The target is a DUF3077 domain-containing protein from Luteibacter. Its site is a mostly helical surface with neighboring loops, where methionines, tyrosines and aliphatic side chains lie beside a run of acidic residues.

Target sequence: MNKPHDPCRIGEGSYVLDPETSLDTLIDDAGEYHAYAETIVEMLAEMAADTDLLNRRQLIGLIGNLSVMSRMVGQCIQQAKVRRMWDAHAMLGGG

Starting minibinder, 82 residues: MSEALRSLLYQIVTVVVAIAKSESDDEDEKEEKITRFAKKFLRPYSTEAIREVLKEVIEEAEDEEDAEIAHDAIEDAIDVIQ

A model of the two together, with the target as the first chain:
């Protein structure tokens, strides 16, 4: 019986950060996903304003992609919070 | 390129192709819509990424005429955003 690997498992509920991922990198990534989400919202607005561009399948796909981009922003922010807290408390944990 | 980012690019490309395939007889209007859409939504992507997605759209085309329309529309869009 084969269990599929959960692609989101590594980041799920984890407070352990990849030592190679800087706080600045996580913030930059969150900003990048946010910009992509803004792009999707602009596309949705243009399609809503121009009935020649309305396509139900494309709209559903864009909404789904927006959900993924929003989740990526949240994950980057959550990991950044954990990294900041870990850095702030590393001295205490060493005691 | 992440799967979500590639999926977004695919969606942008398919909208450009849909404009090119529309039944409007006003080719100048189609060109203006494609230009506006490309400058707003395609510009952040590299030419290489856009062409990779275009290849996939061409492979999915119903026939050779649809593939040619998609190819020409996207190559014109690339020229406009450079």
């Amino acid at each position: 019986m084969n269990k599929p690997h959960d692609p989101c498992r590594i980041g799920e509920g984890s407070y352990v950060l990849d030592p190679e991922t800087s706080l600045d990198t996580l913030i930059d990534d969150a900003g990048e996903y946010h910009a992509y989400a803004e792009t999707i919202v602009e596309m949705l607005a243009e399609m809503a304003a121009d009935t020649d561009l309305l396509n139900r399948r494309q709209l559903i796909g864009l909404i789904g992609n927006l959900s993924v981009m929003s989740r990526m922003v949240g994950q980057c922010i959550q990991q950044a919070k954990v990294r900041r807290m870990w850095d702030a408390h590393a001295m205490l944990g060493g005691g | 390129m992440s799967e979500a980012l590639r999926s977004l690019l695919y969606q942008i490309v398919t909208v450009v192709v849909a404009i090119a395939k529309s039944e409007s007889d006003d080719e100048d209007e189609k060109e203006e819509k494609i230009t506006r859409f490309a400058k707003k939504f395609l510009r952040p992507y590299s030419t290489e990424a856009i062409r990779e997605v275009l290849k996939e759209v061409i492979e999915e085309a119903e026939d050779e005429e649809d593939a040619e329309i998609a190819h020409d529309a996207i190559e014109d869009a690339i020229d406009v955003i450079q």

All structures and outcomes here come from computation, with each interface judged by a score, and none has been measured in the lab.

At the start, the binder's first helix lays Leu5, Leu8 and Ile12 against target Tyr36, Ile40 and Met43. Its second helix adds Phe37 and Phe41 around target Met43, with Lys33 and Lys40 forming salt bridges. Each mutant is built on and compared with the current lead, meaning the best design so far.

The first mutant, Q11S/A18I, is predicted to strengthen binding greatly. On helix 1, Gln11 hydrogen bonds to the backbone of target Gly61, whereas Ser11 makes a backbone hydrogen bond with target Gln58 and stays against Leu62. Ala18 has no stable partner, but the larger Ile18 reaches target Asn55 and Gln58. Binder Ala4 and Leu8 also gain contact with target Tyr36, suggesting that the whole helix seats better. Both substitutions are carried forward.

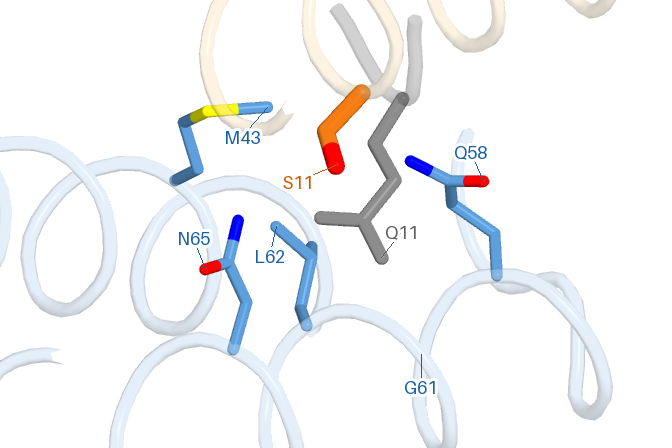
Q11S near target Gln58, Gly61 and Leu62, with the old side chain gray, the new one orange and target residues blue. Each close-up shows one of several predicted models, with close polar atoms joined by dashes; the text counts only contacts that most of the models share.

L8Y/F41S is inferior by the score. Tyr8 keeps the leucine's partners, target Tyr36, Thr39 and Ile40. On helix 2, however, Phe41 covers target Thr39, Glu42, Met43 and Glu46, while serine only grazes Thr39, and the binder shifts. Losing the ring with nothing to compensate is a plausible cause, though the tyrosine's hydroxyl may also cost something.

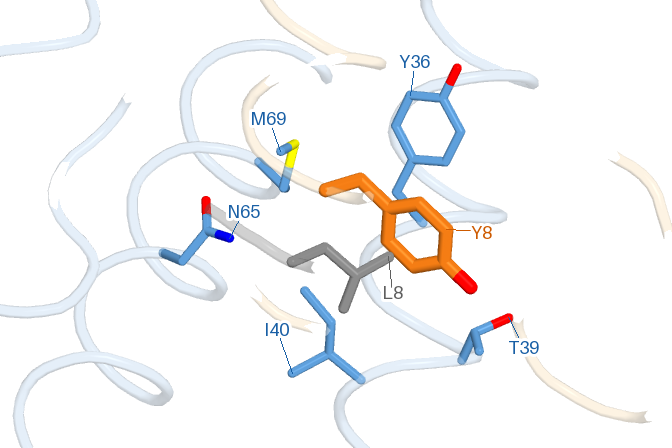
L8Y beside target Tyr36, Thr39 and Ile40.

With A4E/F41K, predicted binding weakens sharply. Ala4, early in helix 1, sits against target Tyr33, Tyr36 and Met69, so both substitutions put charges where nonpolar side chains meet the target. The mutant cannot be placed reliably, leaving no new contacts to show which matters more.

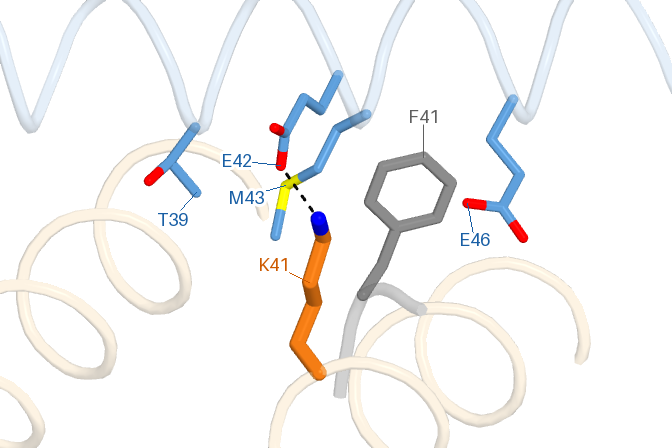
F41K with target Thr39, Glu42, Met43 and Glu46.

A4V/I18E scores as far inferior. Val4 touches target Val68 and Met69 but leaves the tyrosines, and binder Leu8 loses target Tyr36 and Thr39, as though the branched side chain wedges the helix away. Glu18 hardly reaches target Gln58, giving up the isoleucine's packing. Either change could account for the drop.

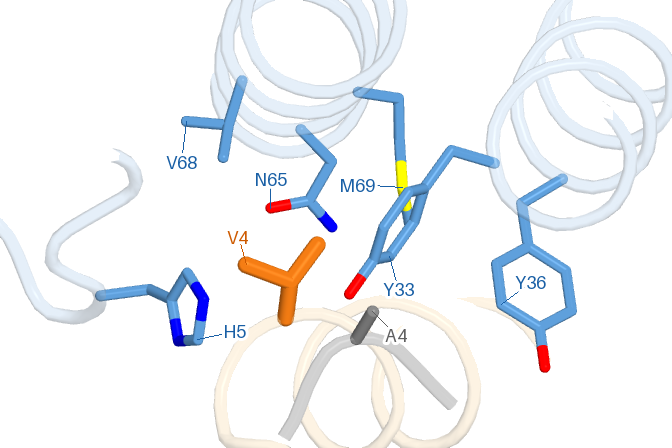
A4V among target Tyr33, Tyr36, Val68 and Met69.

A4E/L8M is predicted to weaken binding greatly, and no dependable complex emerges. Methionine preserves the hydrophobic character of Leu8, so suspicion falls on the glutamate, which would be costly to bury against the target's tyrosines and Met69.

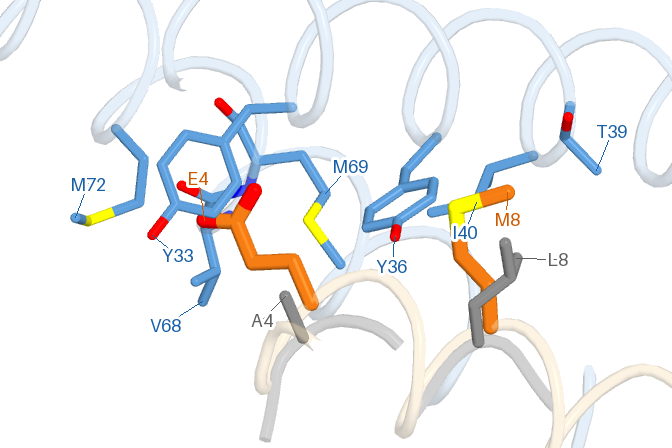
L8M and A4E laid onto the earlier design's pose, near target Tyr33, Tyr36, Ile40 and Met69.

S11H/Y45S comes out far inferior to the current lead. Histidine adds bulk where Ser11 meets target Gln58 and Leu62, while serine removes a loop tyrosine that lightly brushes target Tyr36 and Thr39. Crowding at position 11 is a reasonable guess, but the placement is too uncertain to confirm it.

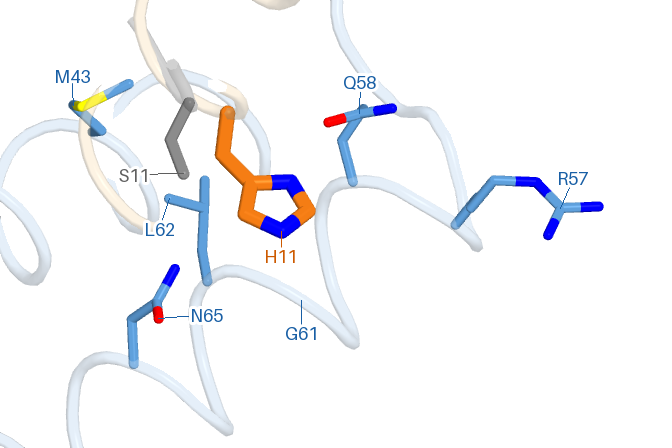
S11H near target Gln58, Gly61, Leu62 and Asn65.

For E23D/K40R, the prediction is much weaker binding. Glu23 lies in a binder loop with no lasting target contact, and Lys40 pairs with target Glu46. Both substitutions preserve charge, yet the binder no longer has a trustworthy position. The contacts do not explain this result.

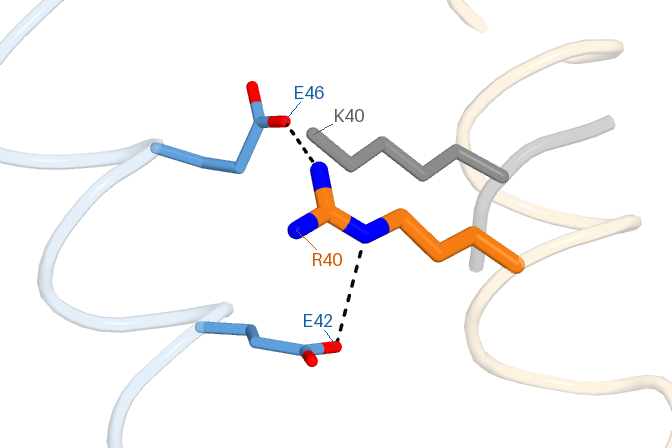
K40R beside target Glu42 and Glu46.

I12F/I18T is far inferior by the score. Phe12 retains the isoleucine's contact with target Met43 and adds Thr39, but binder Leu8 loses Thr39, so the ring may be displacing a neighbor. Thr18 trades packing against target Asn55 and Gln58 for a hydrogen bond to Gln58, which may not repay the lost nonpolar surface.

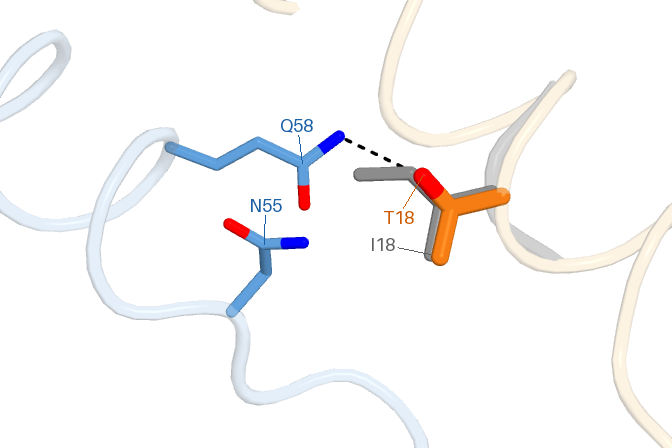
I18T with target Asn55 and Gln58.

A4R/L8M greatly weakens predicted binding and yields no credible bound arrangement. Alongside Met8, a positive charge at position 4 thus fares much like a negative one. That points to size or charge burial in general, although the shared methionine cannot be cleared.

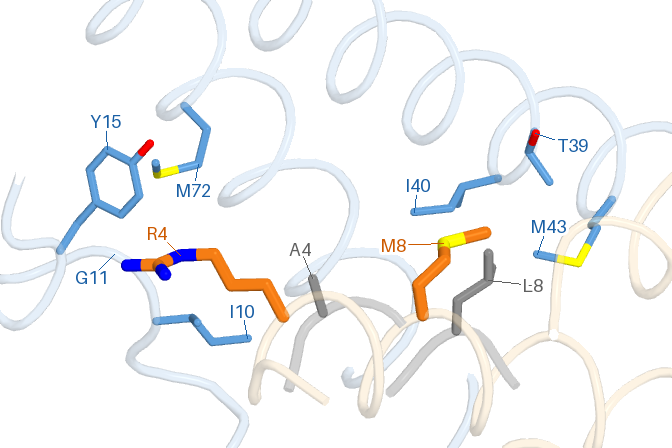
A4R and L8M with target Ile10, Tyr15, Ile40, Met43 and Met72.

The score puts A4D/I12S far below the current lead. Aspartate brings charge into the alanine's nonpolar surroundings, and serine removes the hydrophobic side chain resting on target Met43. Both could hurt, and the modelled complex is too uncertain to separate them.

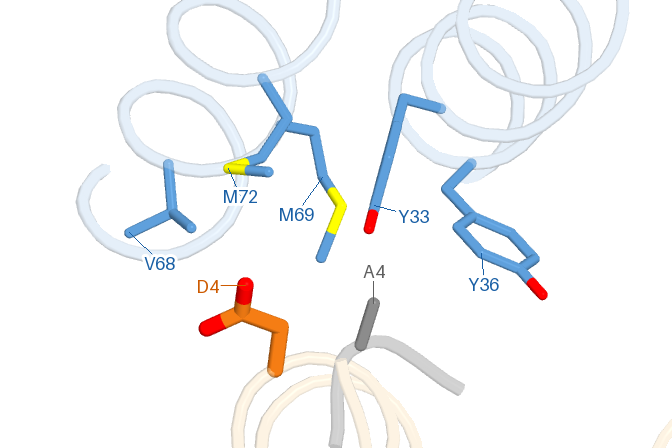
A4D among target Tyr33, Tyr36, Met69 and Met72.

K33R/F41K leaves predicted binding about the same and is not kept. Arg33 holds the salt bridge to target Asp50 but drops the one to Asp52. Lys41 replaces the ring's packing with salt bridges to target Glu42 and Glu46, while binder Val15 gains target Met43 and Met47. Position 41 borders both nonpolar and acidic surface, so charge pairing can apparently stand in for packing. This also makes A4E the likelier problem in A4E/F41K.

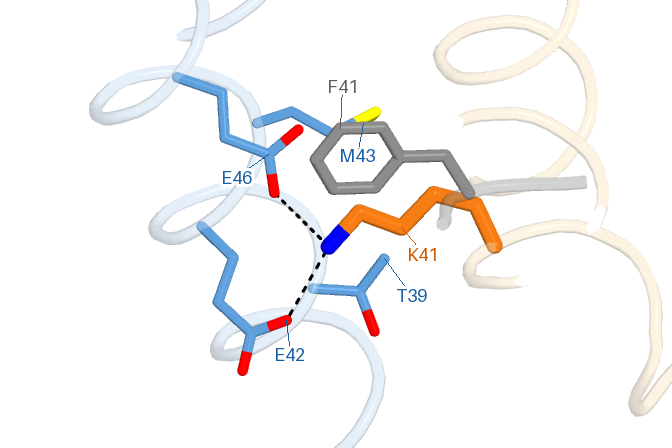
F41K facing target Thr39, Glu42, Met43 and Glu46.

S7I/L8F is superior by the score and becomes the current lead. Ser7 hydrogen bonds to target Asn65, whereas Ile7 lies against both Asn65 and Met69. Phe8 presents a broader surface to the leucine's partners, target Tyr36, Thr39 and Ile40. The binder shifts, bringing Ser11 onto target Ile40 and Val15 onto Met43, while Ile19 leaves target Leu53. Greater hydrophobic burial along helix 1 probably helps, but the credit belongs to the pair.

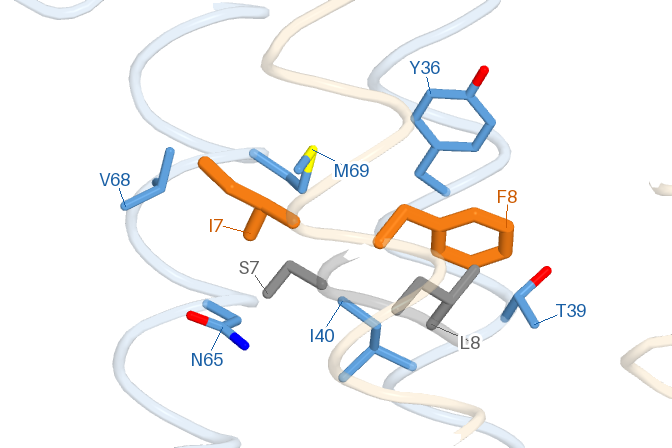
L8F and S7I with target Tyr36, Thr39, Ile40, Asn65 and Met69.

K40N/F41N is predicted to weaken binding. Asn40 loses the salt bridge to target Glu46, and Asn41 keeps only a faint touch on Thr39. Binder Phe37 also parts from Glu46. Short, neutral amides seem to supply neither the coverage nor the positive charge that this edge can use.

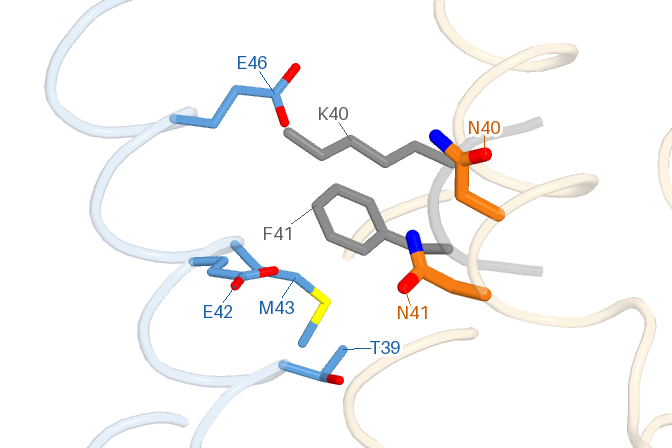
F41N and K40N near target Thr39, Glu42, Met43 and Glu46.

A4G/H71E strengthens predicted binding, and both substitutions join the current lead. Ala4 by now rests against target Tyr33, Tyr36 and Met72. Glycine only skims them, while binder Leu5 regains Tyr36, so removing the methyl group may let the helix settle. Position 71, on helix 4, has no steady contact before or after, though an indirect contribution remains possible.

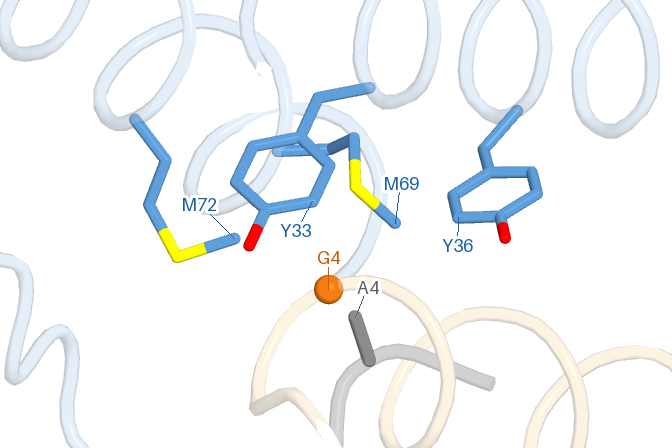
A4G beside target Tyr33, Tyr36, Met69 and Met72.

S11M/K40V is far inferior by the score, with no reliable docking. In the current lead, Ser11 fits against target Ile40 and hydrogen bonds to Asn65, and Lys40 pairs with target Glu42 and Glu46. Methionine probably overfills the serine's space, and valine cannot form those salt bridges.

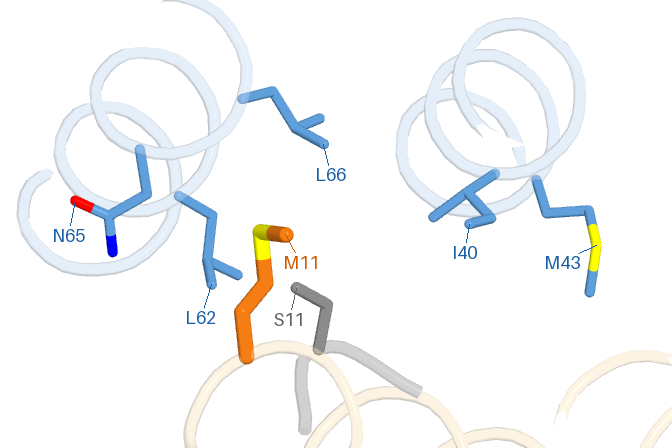
S11M among target Ile40, Met43, Leu62 and Asn65.

With T14S/E48D, binding is expected to weaken. Thr14, on helix 1, contacts Cys8 in a target loop, whereas serine merely brushes target Gln58. Binder Arg6 and Ile7 also lose target Ile10 in that loop. Position 48, on helix 3, has no stable partner either way, so the threonine's methyl group may help hold the loop.

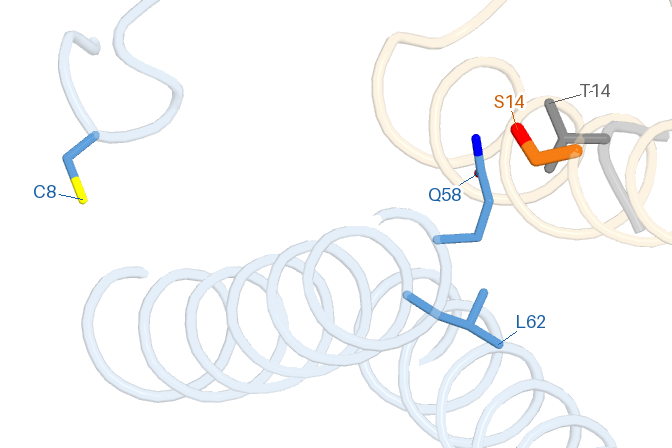
T14S with target Cys8, Gln58 and Leu62.

T14S/V16I also scores as inferior. Neither valine nor isoleucine at position 16 steadily engages the target. Ser14 again gives up target Cys8, and binder Arg6, Ile7 and Tyr10 lose target Ile10. A similar loss with a different companion substitution strengthens the case against T14S.

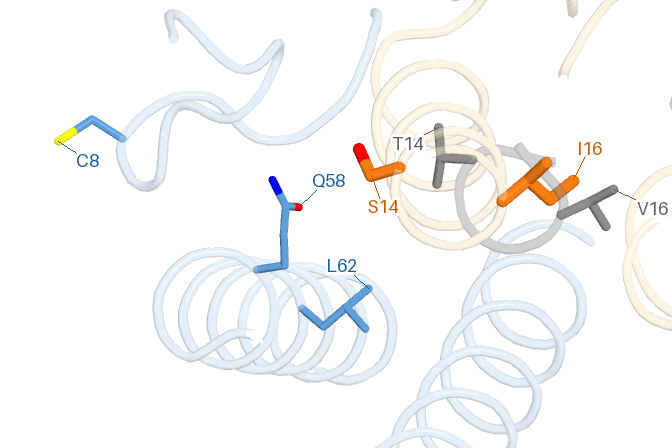
T14S and V16I with target Cys8, Gln58 and Leu62.

S2I/Y10I weakens modelled binding. Position 2, in the binder's opening loop, only grazes target Tyr33 as either residue. Binder Tyr10 spans target Cys8 and Ile10, while its isoleucine replacement reaches only the latter. Binder Leu5 and Tyr45 also lose target Tyr36. The broad ring likely suits the target loop better.

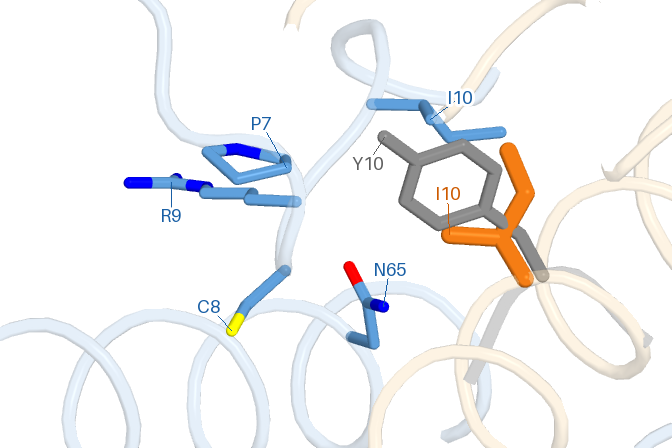
Y10I near target Pro7, Cys8, Arg9 and Ile10.

The best design overall carries A4G/S7I/L8F/Q11S/A18I/H71E. It is far superior to the start by the score, and its interface is predicted with confidence.

Final sequence: MSEGLRIFLYSIVTVVVIIAKSESDDEDEKEEKITRFAKKFLRPYSTEAIREVLKEVIEEAEDEEDAEIAEDAIEDAIDVIQ

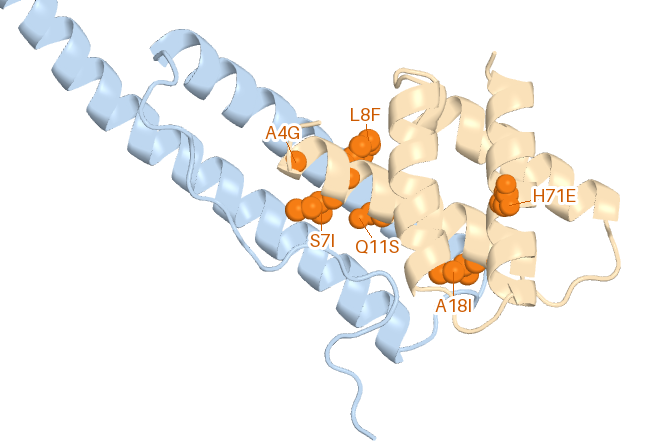
The final complex, with the target pale blue, the binder pale orange and side chains that differ from the start as orange spheres.

Against this target, the predictions favor a largely hydrophobic face on binder helix 1. Ile7 meets target Ile10, Val68, Met69 and Met72, while Phe8 covers Tyr36, Thr39 and Ile40. Farther along, binder Ile12 and Val15 meet target Met43, and Ile18 reaches Leu53, Leu54 and Gln58. Among these large side chains, small ones are favored at position 4 (glycine) and position 11 (serine, bonded to target Asn65). Binder Tyr10 and Thr14 appear to secure the target loop around Cys8.

On helix 2, the predictions favor aromatic cover of target Met43 by Phe37 and Phe41, with positive charges at 33, 36 and 40 facing target Asp50, Glu46 and Glu42. Lysine at 41 is tolerated alongside Arg33. Because the substitutions come in pairs, individual preferences remain inferences, but the results argue against charge or bulk at 4, bulk at 11, polar residues at 18, trimming 10 or 14, and short neutral side chains at 40 and 41.